# Variants of a minibinder against a Streptomycetaceae transcriptional regulator

The target is a transcriptional regulator from Streptomycetaceae, or possibly one domain of it.

Target sequence: MAATPSVPELRRTRFARRLPAELSELAGPARGHVDLPLHLAWSGLTRFDLDRPRLRMSCYRIVLAEGQHDDLVHYLNQELLTAMWPVLRTLISRDIRDVWENAFDELAPDAQAAA

Starting binder sequence: QFTEDQVFLINVFSHMINEYASYDPKKFKRLLKGFKKFLKDIKKKKFKDFKELKKFTRKFFDEEEWNHINFTDIEED

The two are predicted to dock like this:
């Protein structure tokens, strides 16, 4: 039953390997400043004020896009991620979005489509 | 050096390029070329606020691409 996976399927498999088992493992800071390592924040902006919505969103996009499992657990906060998801899901790639939404009921489109 | 608002939109632009990398080679090529111009332009131009920068950024995307992005809550900062 093995079909050759497409490039998007391979990317989704890679992203899925990084995920925590449960959103509750995401124990990152909920506010204040966060310093991202350069391998995540290659643009040169490494310090993010989580109390500022655009910076918080930039930080989360970077971590979701570039982070390995330990980065996700260390930098993302469960409550912030869930609250930000309606906007954040439009600012990350489809492959990342699909993986997270398929893995966690709290993020599924039905749970997030409250408007 | 880029401002915080510029970094945000650079990241959005990069995300849109990566979105089409495996799905639409024509859009990928156009967006990549546009990104290079966008980076040059935002270093040279001055923008009053995020709204002006967003309007400038809008020029680099077609309607379908732009309507994909949800800016709610981000703009009310």
């Amino acid at each position: 039953m093995a079909a050759t996976p497409s490039v998007p399927e391979l990317r989704r498999t890679r992203f899925a390997r990084r995920l925590p088992a449960e959103l509750s493992e995401l124990a990152g800071p909920a506010r204040g400043h966060v310093d991202l390592p350069l391998h995540l924040a290659w643009s040169g902006l490494t310090r993010f004020d989580l109390d500022r919505p655009r910076l918080r969103m930039s930080c989360y996009r970077i971590v979701l896009a570039e982070g390995q499992h330990d980065d996700l657990v260390h930098y993302l906060n469960q409550e912030l991620l869930t609250a930000m998801w309606p906007v954040l899901r439009t600012l990350i790639s489809r492959d990342i979005r699909d993986v997270w939404e398929n893995a966690f009921d709290e993020l599924a489109p039905d749970a997030q489509a409250a408007a | 050096q880029f401002t915080e608002d510029q970094v945000f939109l650079i990241n959005v632009f990069s995300h849109m390029i990566n979105e089409y990398a495996s799905y639409d080679p024509k859009k990928f090529k156009r967006l990549l070329k546009g990104f290079k111009k966008f980076l040059k332009d935002i270093k040279k131009k001055k923008f009053k606020d995020f709204k002006e920068l967003k309007k400038f950024t809008r020029k680099f995307f077609d309607e379908e691409e732009w309507n994909h992005i949800n800016f709610t809550d981000i703009e009310e900062d």

All structures and binding effects described here are computed predictions, not experimental measurements.

(1) The D5L variant is predicted to bind the target worse than its parent, the starting design. In the parent, Asp5 in the binder's first helix forms a salt bridge with target Arg54. Leucine is similar in size but uncharged, and the variant has no reliable placement on the target. The loss of the charge pair is the likely cause.

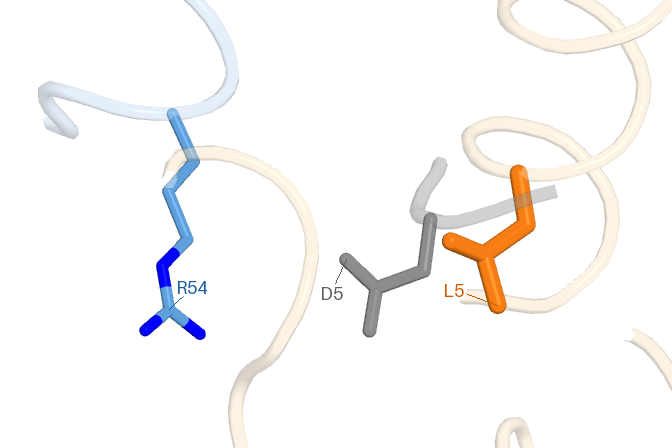
The D5L edit beside target Arg54, with the old side chain in gray, the new one in orange and the target residue in blue. Here and below, any dashes link polar atoms that lie close in one sampled model; the text follows the consensus of the predictions, so the two can differ.

(2) Of the parent and the F50W variant, the better predicted binder is the parent. Phe50, in the binder's third helix, rests against target Arg54. Tryptophan keeps an aromatic surface, which can suit an arginine neighbour, yet no well-defined complex emerges. Its larger double ring may not fit the space that the phenyl ring occupies.

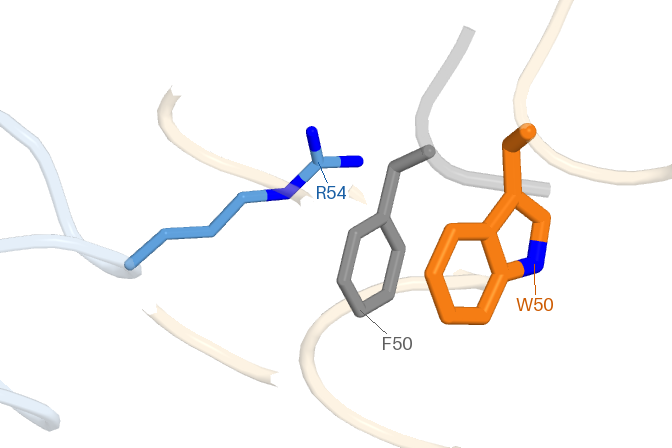
The F50W edit, shown with target Arg54.

(3) The computed affinity of the F50E variant comes out behind that of the parent. Glutamate could in principle replace the ring's contact with target Arg54 by a salt bridge, but the variant's binding mode is uncertain. Taken with F50W, this suggests that the size and shape of phenylalanine matter here, and that a complementary charge is no substitute.

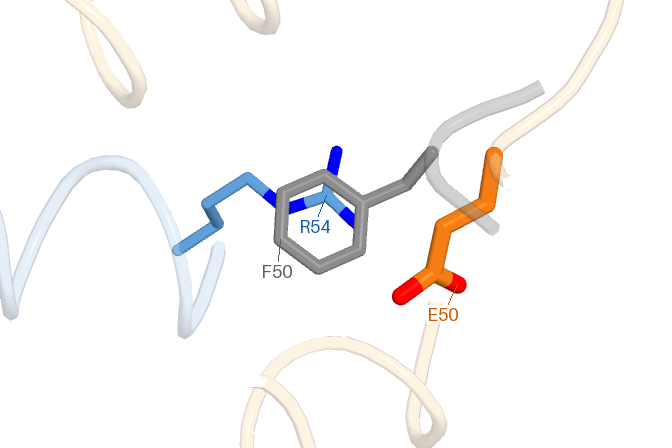
The F50E edit, shown with target Arg54.

(4) The I69H variant probably binds the target worse, according to the prediction. Ile69 lies in a binder loop and only grazes target Thr90 and Leu91. With the more polar histidine, the binder cannot be placed with confidence. So light a contact does not readily explain the result, although isoleucine may help to shape the loop.

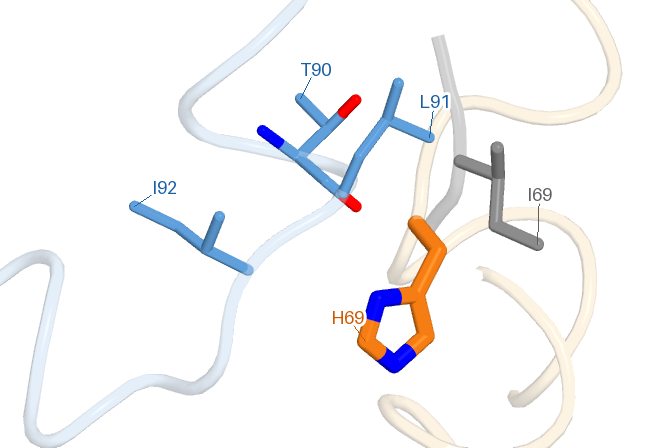
The I69H variant laid onto the parent's pose, with target Thr90, Leu91 and Ile92.

(5) The E4F variant is expected to bind more weakly than the parent. Glu4, early in the binder's first helix, pairs with target Arg52 and lies against target Leu55. Phenylalanine offers a nonpolar surface but cannot form the salt bridge, and no dependable pose results. As at binder position 5, an acid appears to suit this arginine-rich patch.

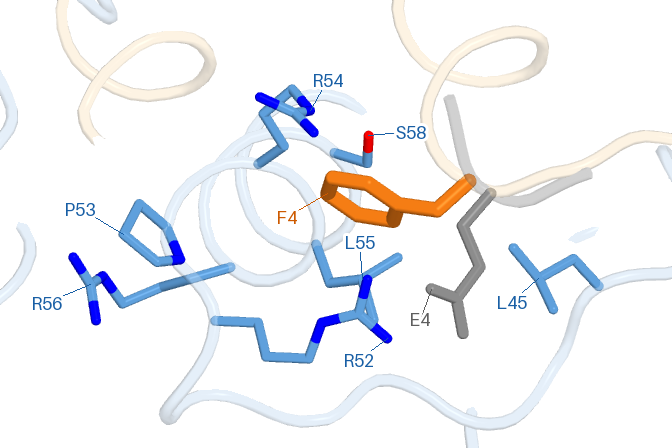
The E4F variant laid onto the parent's pose, with nearby target residues including Arg52, Arg54 and Leu55.

(6) Between the parent and a variant combining S14L, N18D and I74V, the better predicted binder is the variant, by a wide margin. In the binder's first helix, neither Ser14 nor Asn18 holds a consistent contact. Their replacements both do: Leu14 packs against target Trp42, and Asp18 forms a salt bridge with target Arg11 and a hydrogen bond with target Ser93. In the binder's last loop, Val74 keeps the backbone hydrogen bond to target Arg54 and the packing against target Arg54 and Met57, but lacks isoleucine's contact with target Val87. Binder Phe8 also gains contact with target Arg54, and binder Asn11 adds interactions with target Arg61 and Ile62. No single edit can be credited from this comparison, and all three pass into the new parent.

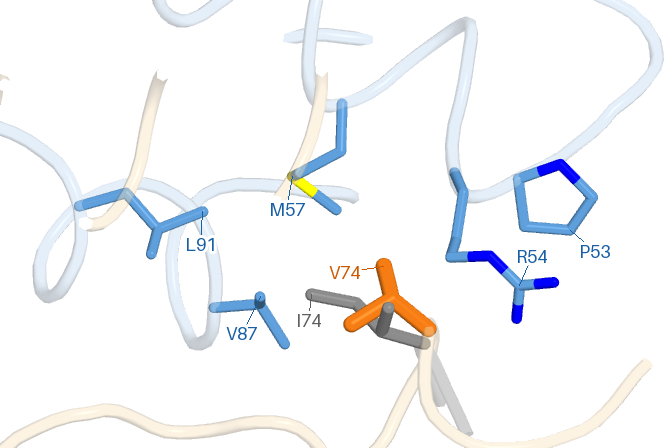
The I74V edit, with target Pro53, Arg54, Met57, Val87 and Leu91.

(7) The modelled affinity of the F50P variant falls far behind that of the new parent. Binder Phe50 lies against target Arg54, whereas Pro50 has no lasting contact. The binder's first helix changes partners too: Phe8 leaves target Arg54, Met57 and Leu91, while binder Phe2 and Ile10 meet target Leu45 and binder Val7 meets target Leu55. Proline removes the aromatic ring and may also distort the third helix, altering how the whole binder sits.

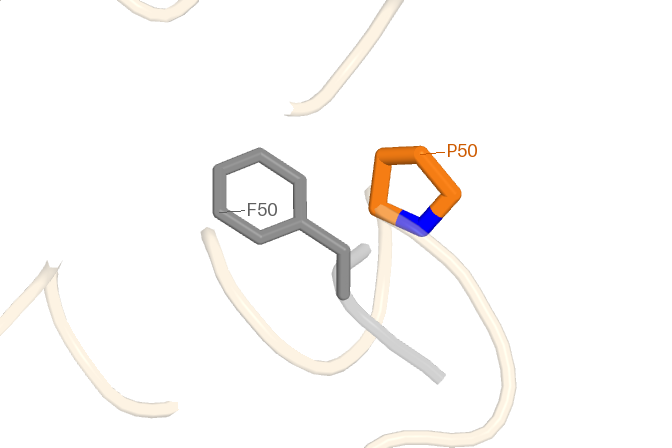
The F50P edit, with the parent laid onto the variant's pose and no target residue near enough to be drawn.

(8) The L14K variant is predicted to bind about as well as the parent, which is retained. Lysine gives up the packing of binder Leu14 against target Trp42 and puts a positive charge near target Arg61. Meanwhile, binder Asp18 exchanges its bonds to target Arg11 and Ser93 for a salt bridge with that same Arg61. The new pairing may offset the repulsion, and the leucine contact appears dispensable.

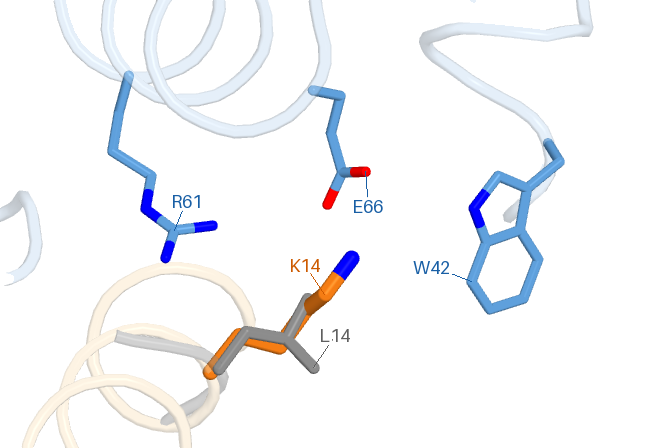
The L14K edit, with target Trp42, Arg61 and Glu66.

(9) The H15Y variant binds the target worse in the prediction. His15, in the binder's first helix, hydrogen-bonds to the backbone of target Thr90 and Leu91 and sits against target Leu91 and Ile92. Tyrosine lies along the target from Thr90 to Ser93 but makes neither hydrogen bond. Binder Ile69 also loses target Leu91, while binder Gln1 reaches target Gly44. The larger ring may be hard to accommodate so close to the target backbone.

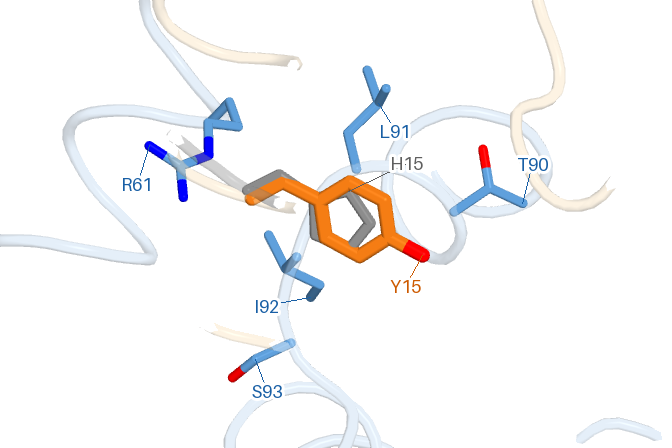
The H15Y edit, with target Arg61 and Thr90 through Ser93.

(10) Of the parent and the Y23R variant, the parent is predicted to be much the better binder. Tyr23, in the loop after the binder's first helix, nestles against target Pro8, Arg94 and Asp95 and hydrogen-bonds to target Arg12 and Asp95. Arginine still touches target Pro8 and Arg94 and forms a salt bridge with target Asp95, but it brings positive charge close to target Arg12 and Arg94. Binder His15 also loses its bond to the backbone of target Leu91. Repulsion and lost hydrogen bonds plausibly outweigh the new bridge.

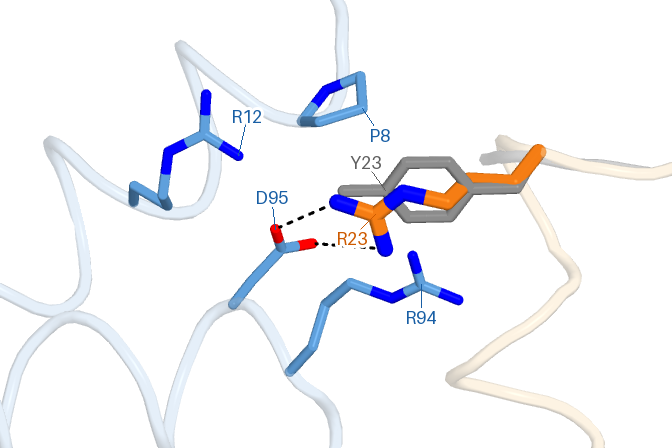
The Y23R edit, with target Pro8, Arg12, Arg94 and Asp95.

(11) Set against the parent, the D18V variant comes out far behind in computed affinity. Binder Asp18 bonds to target Arg11 and Ser93, whereas valine merely brushes the serine. Binder Ser22 picks up a hydrogen bond to target Arg11, but binder Asn11, Tyr23 and Ile69 each lose some packing. The missing carboxylate is the likely cause, perhaps compounded by valine's modest tendency to form a helix.

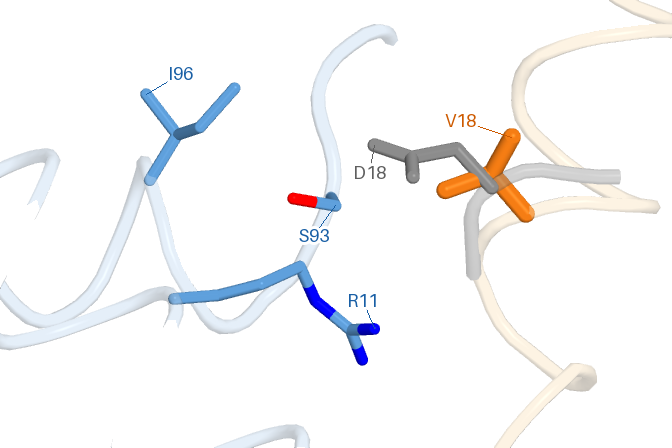
The D18V edit, with target Arg11, Ser93 and Ile96.

(12) The F8L variant, as modelled, probably binds far worse. Phe8, in the binder's first helix, fits against target Arg54, Met57 and Leu91. Leucine is also hydrophobic, but the variant has no convincing bound arrangement. This patch seems to need the reach and flat face of the ring, beyond nonpolar character alone.

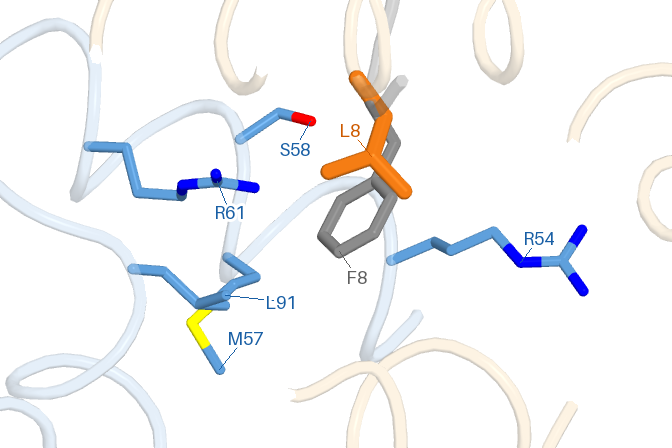
The F8L edit, with target Arg54, Met57, Ser58, Arg61 and Leu91.

(13) The T72S variant is predicted to bind the target better, and it becomes the parent. Position 72 lies in the binder's last loop, where threonine and serine alike make only glancing contact with target Val87. The edit removes a methyl group and keeps the hydroxyl. The contacts do not explain the gain.

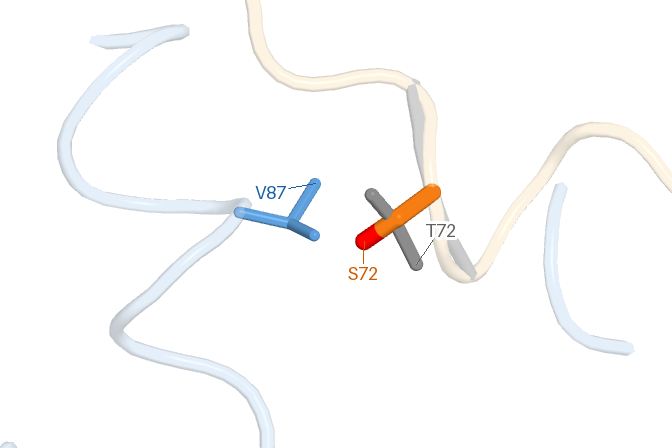
The T72S edit, shown with target Val87.

(14) Between this parent and the V7H variant, predicted binding strongly favors the parent. Val7, in the binder's first helix, leans on target Leu45. Histidine keeps that contact and adds a hydrogen bond to target Ser43, but binder Leu14 parts from target Trp42 and binder Ile69 from target Leu91. The bulkier, more polar side chain may disturb the seating of the helix at a cost that the hydrogen bond does not repay.

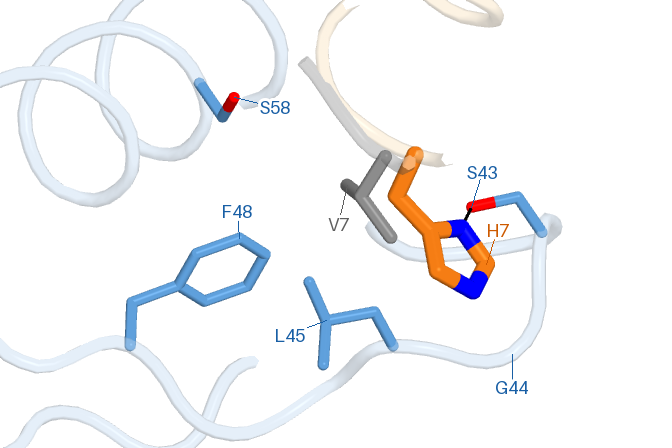
The V7H edit, with target Ser43, Gly44, Leu45, Phe48 and Ser58.

(15) The expected affinity of the E19D variant trails far behind the parent's. Glu19, late in the binder's first helix, engages target Arg94 through packing, a salt bridge and a hydrogen bond to its backbone. Aspartate retains these interactions and also touches target Ser93. The losses lie elsewhere, between binder Asn11 and target Arg61, binder Ile69 and target Leu91, and binder Asp77 and target Arg54. One reading is that the shorter acid holds its partner only by pulling the rest of the binder out of position.

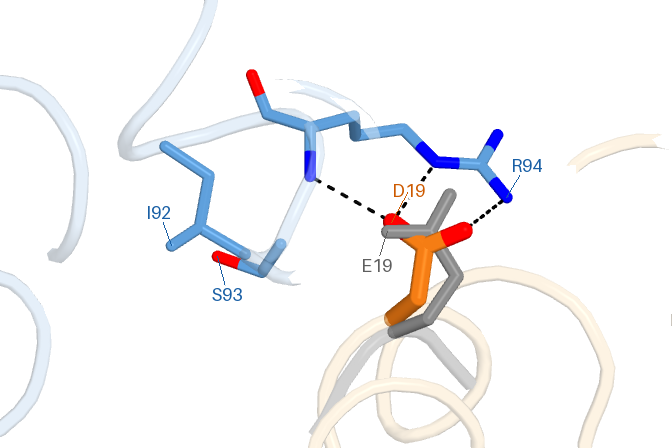
The E19D edit, with target Ile92, Ser93 and Arg94.

(16) The Y23F variant is likely, on the prediction, to bind far worse. Without the hydroxyl, the ring stays against target Pro8 and Arg94 but loses its hydrogen bonds to target Arg12 and Asp95 and its packing against the latter. Binder Asn11 and Asn70 also lose hydrogen bonds, and binder Ile69 leaves target Leu91. Together with Y23R, this points to the tyrosine hydroxyl as an important part of the interface.

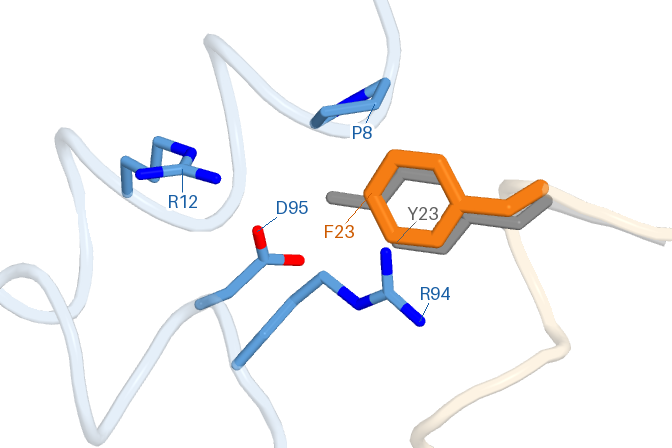
The Y23F edit, with target Pro8, Arg12, Arg94 and Asp95.

(17) The D18W variant is computed to bind the target much more weakly. Tryptophan lies against target Arg11 but forfeits aspartate's salt bridge to it and the contacts with target Ser93. Binder Glu19 gains bonds to target Arg94 and Arg97, while binder Asn11 and Ile69 lose contacts. Since a small and a large uncharged replacement both fare badly, the negative charge appears to be what position 18 needs.

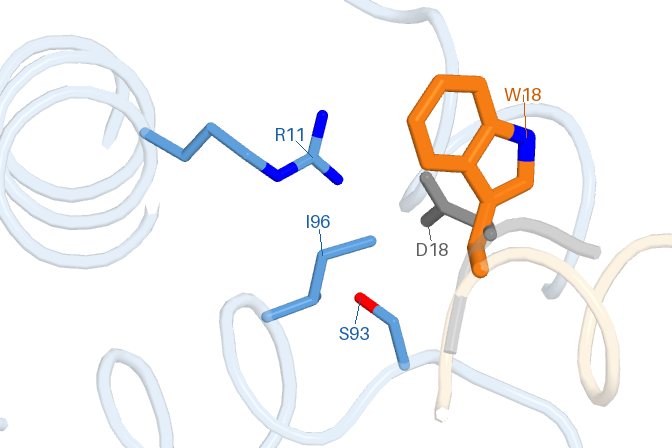
The D18W edit, with target Arg11, Ser93 and Ile96.

(18) Of the parent and the H15G variant, the better predicted binder is the variant, and the edit is kept. Glycine gives up histidine's hydrogen bonds and packing along target Thr90 to Ile92, and only skims target Arg61, Leu91 and Ile92. Binder Asp18 trades its bonds to target Arg11 and Ser93 for a salt bridge with target Arg61. Binder Glu19 adds a bridge to target Arg97 and binder His68 meets target Thr90, although binder Phe8 loses target Leu91. Removing the side chain may let neighbouring residues settle more favorably, which would also fit the poorer result with bulky tyrosine.

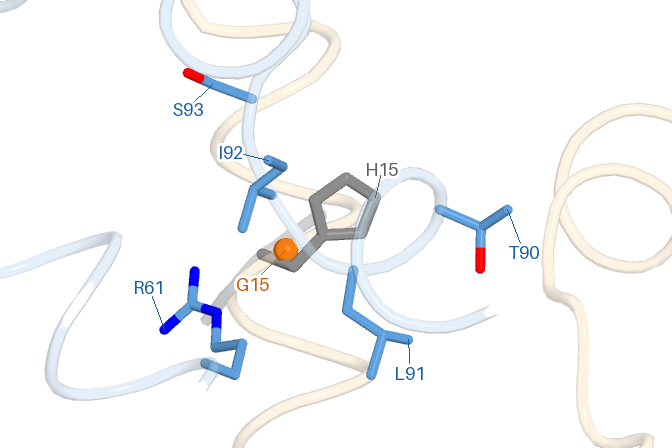
The H15G edit, with target Arg61 and Thr90 through Ser93.

The best design overall carries S14L, H15G, N18D, T72S and I74V. It is predicted to bind far better than the starting design, and its interface is modelled with confidence.

Final binder sequence: QFTEDQVFLINVFLGMIDEYASYDPKKFKRLLKGFKKFLKDIKKKKFKDFKELKKFTRKFFDEEEWNHINFSDVEED

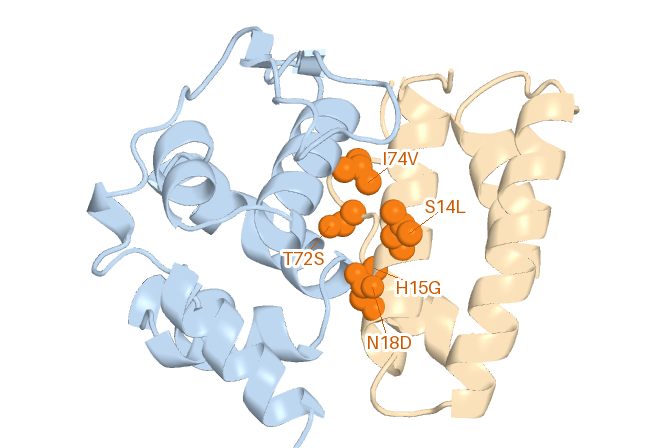
The final complex, with the target in pale blue, the binder in pale orange and the side chains that differ from the start as orange spheres.

Against this arginine-rich surface, the predictions favor acids along the binder's first helix. Binder Glu4 pairs with target Arg52, binder Asp5 with target Arg54, binder Asp18 with target Arg61 or Arg11, and binder Glu19 with target Arg94 and Arg97. Position 19 appears to need the full length of glutamate. For packing, the predictions favor a compact valine at binder position 7 against target Leu45, and phenylalanines at positions 8 and 50 around target Arg54. Position 23 does best with tyrosine, which supplies both a ring and hydrogen bonds to target Arg12 and Asp95.

Smaller residues are preferred at binder positions 15 (glycine) and 72 (serine), while position 14 accepts leucine or lysine. Binder Asn11 and the last loop, including Asn70, Val74 and Asp77, add further contacts, although these residues are not varied on their own. The predictions disfavor hydrophobic replacements for the acids, substitutes for the three aromatic residues even when closely similar, histidine at positions 7 and 69, and added bulk at position 15.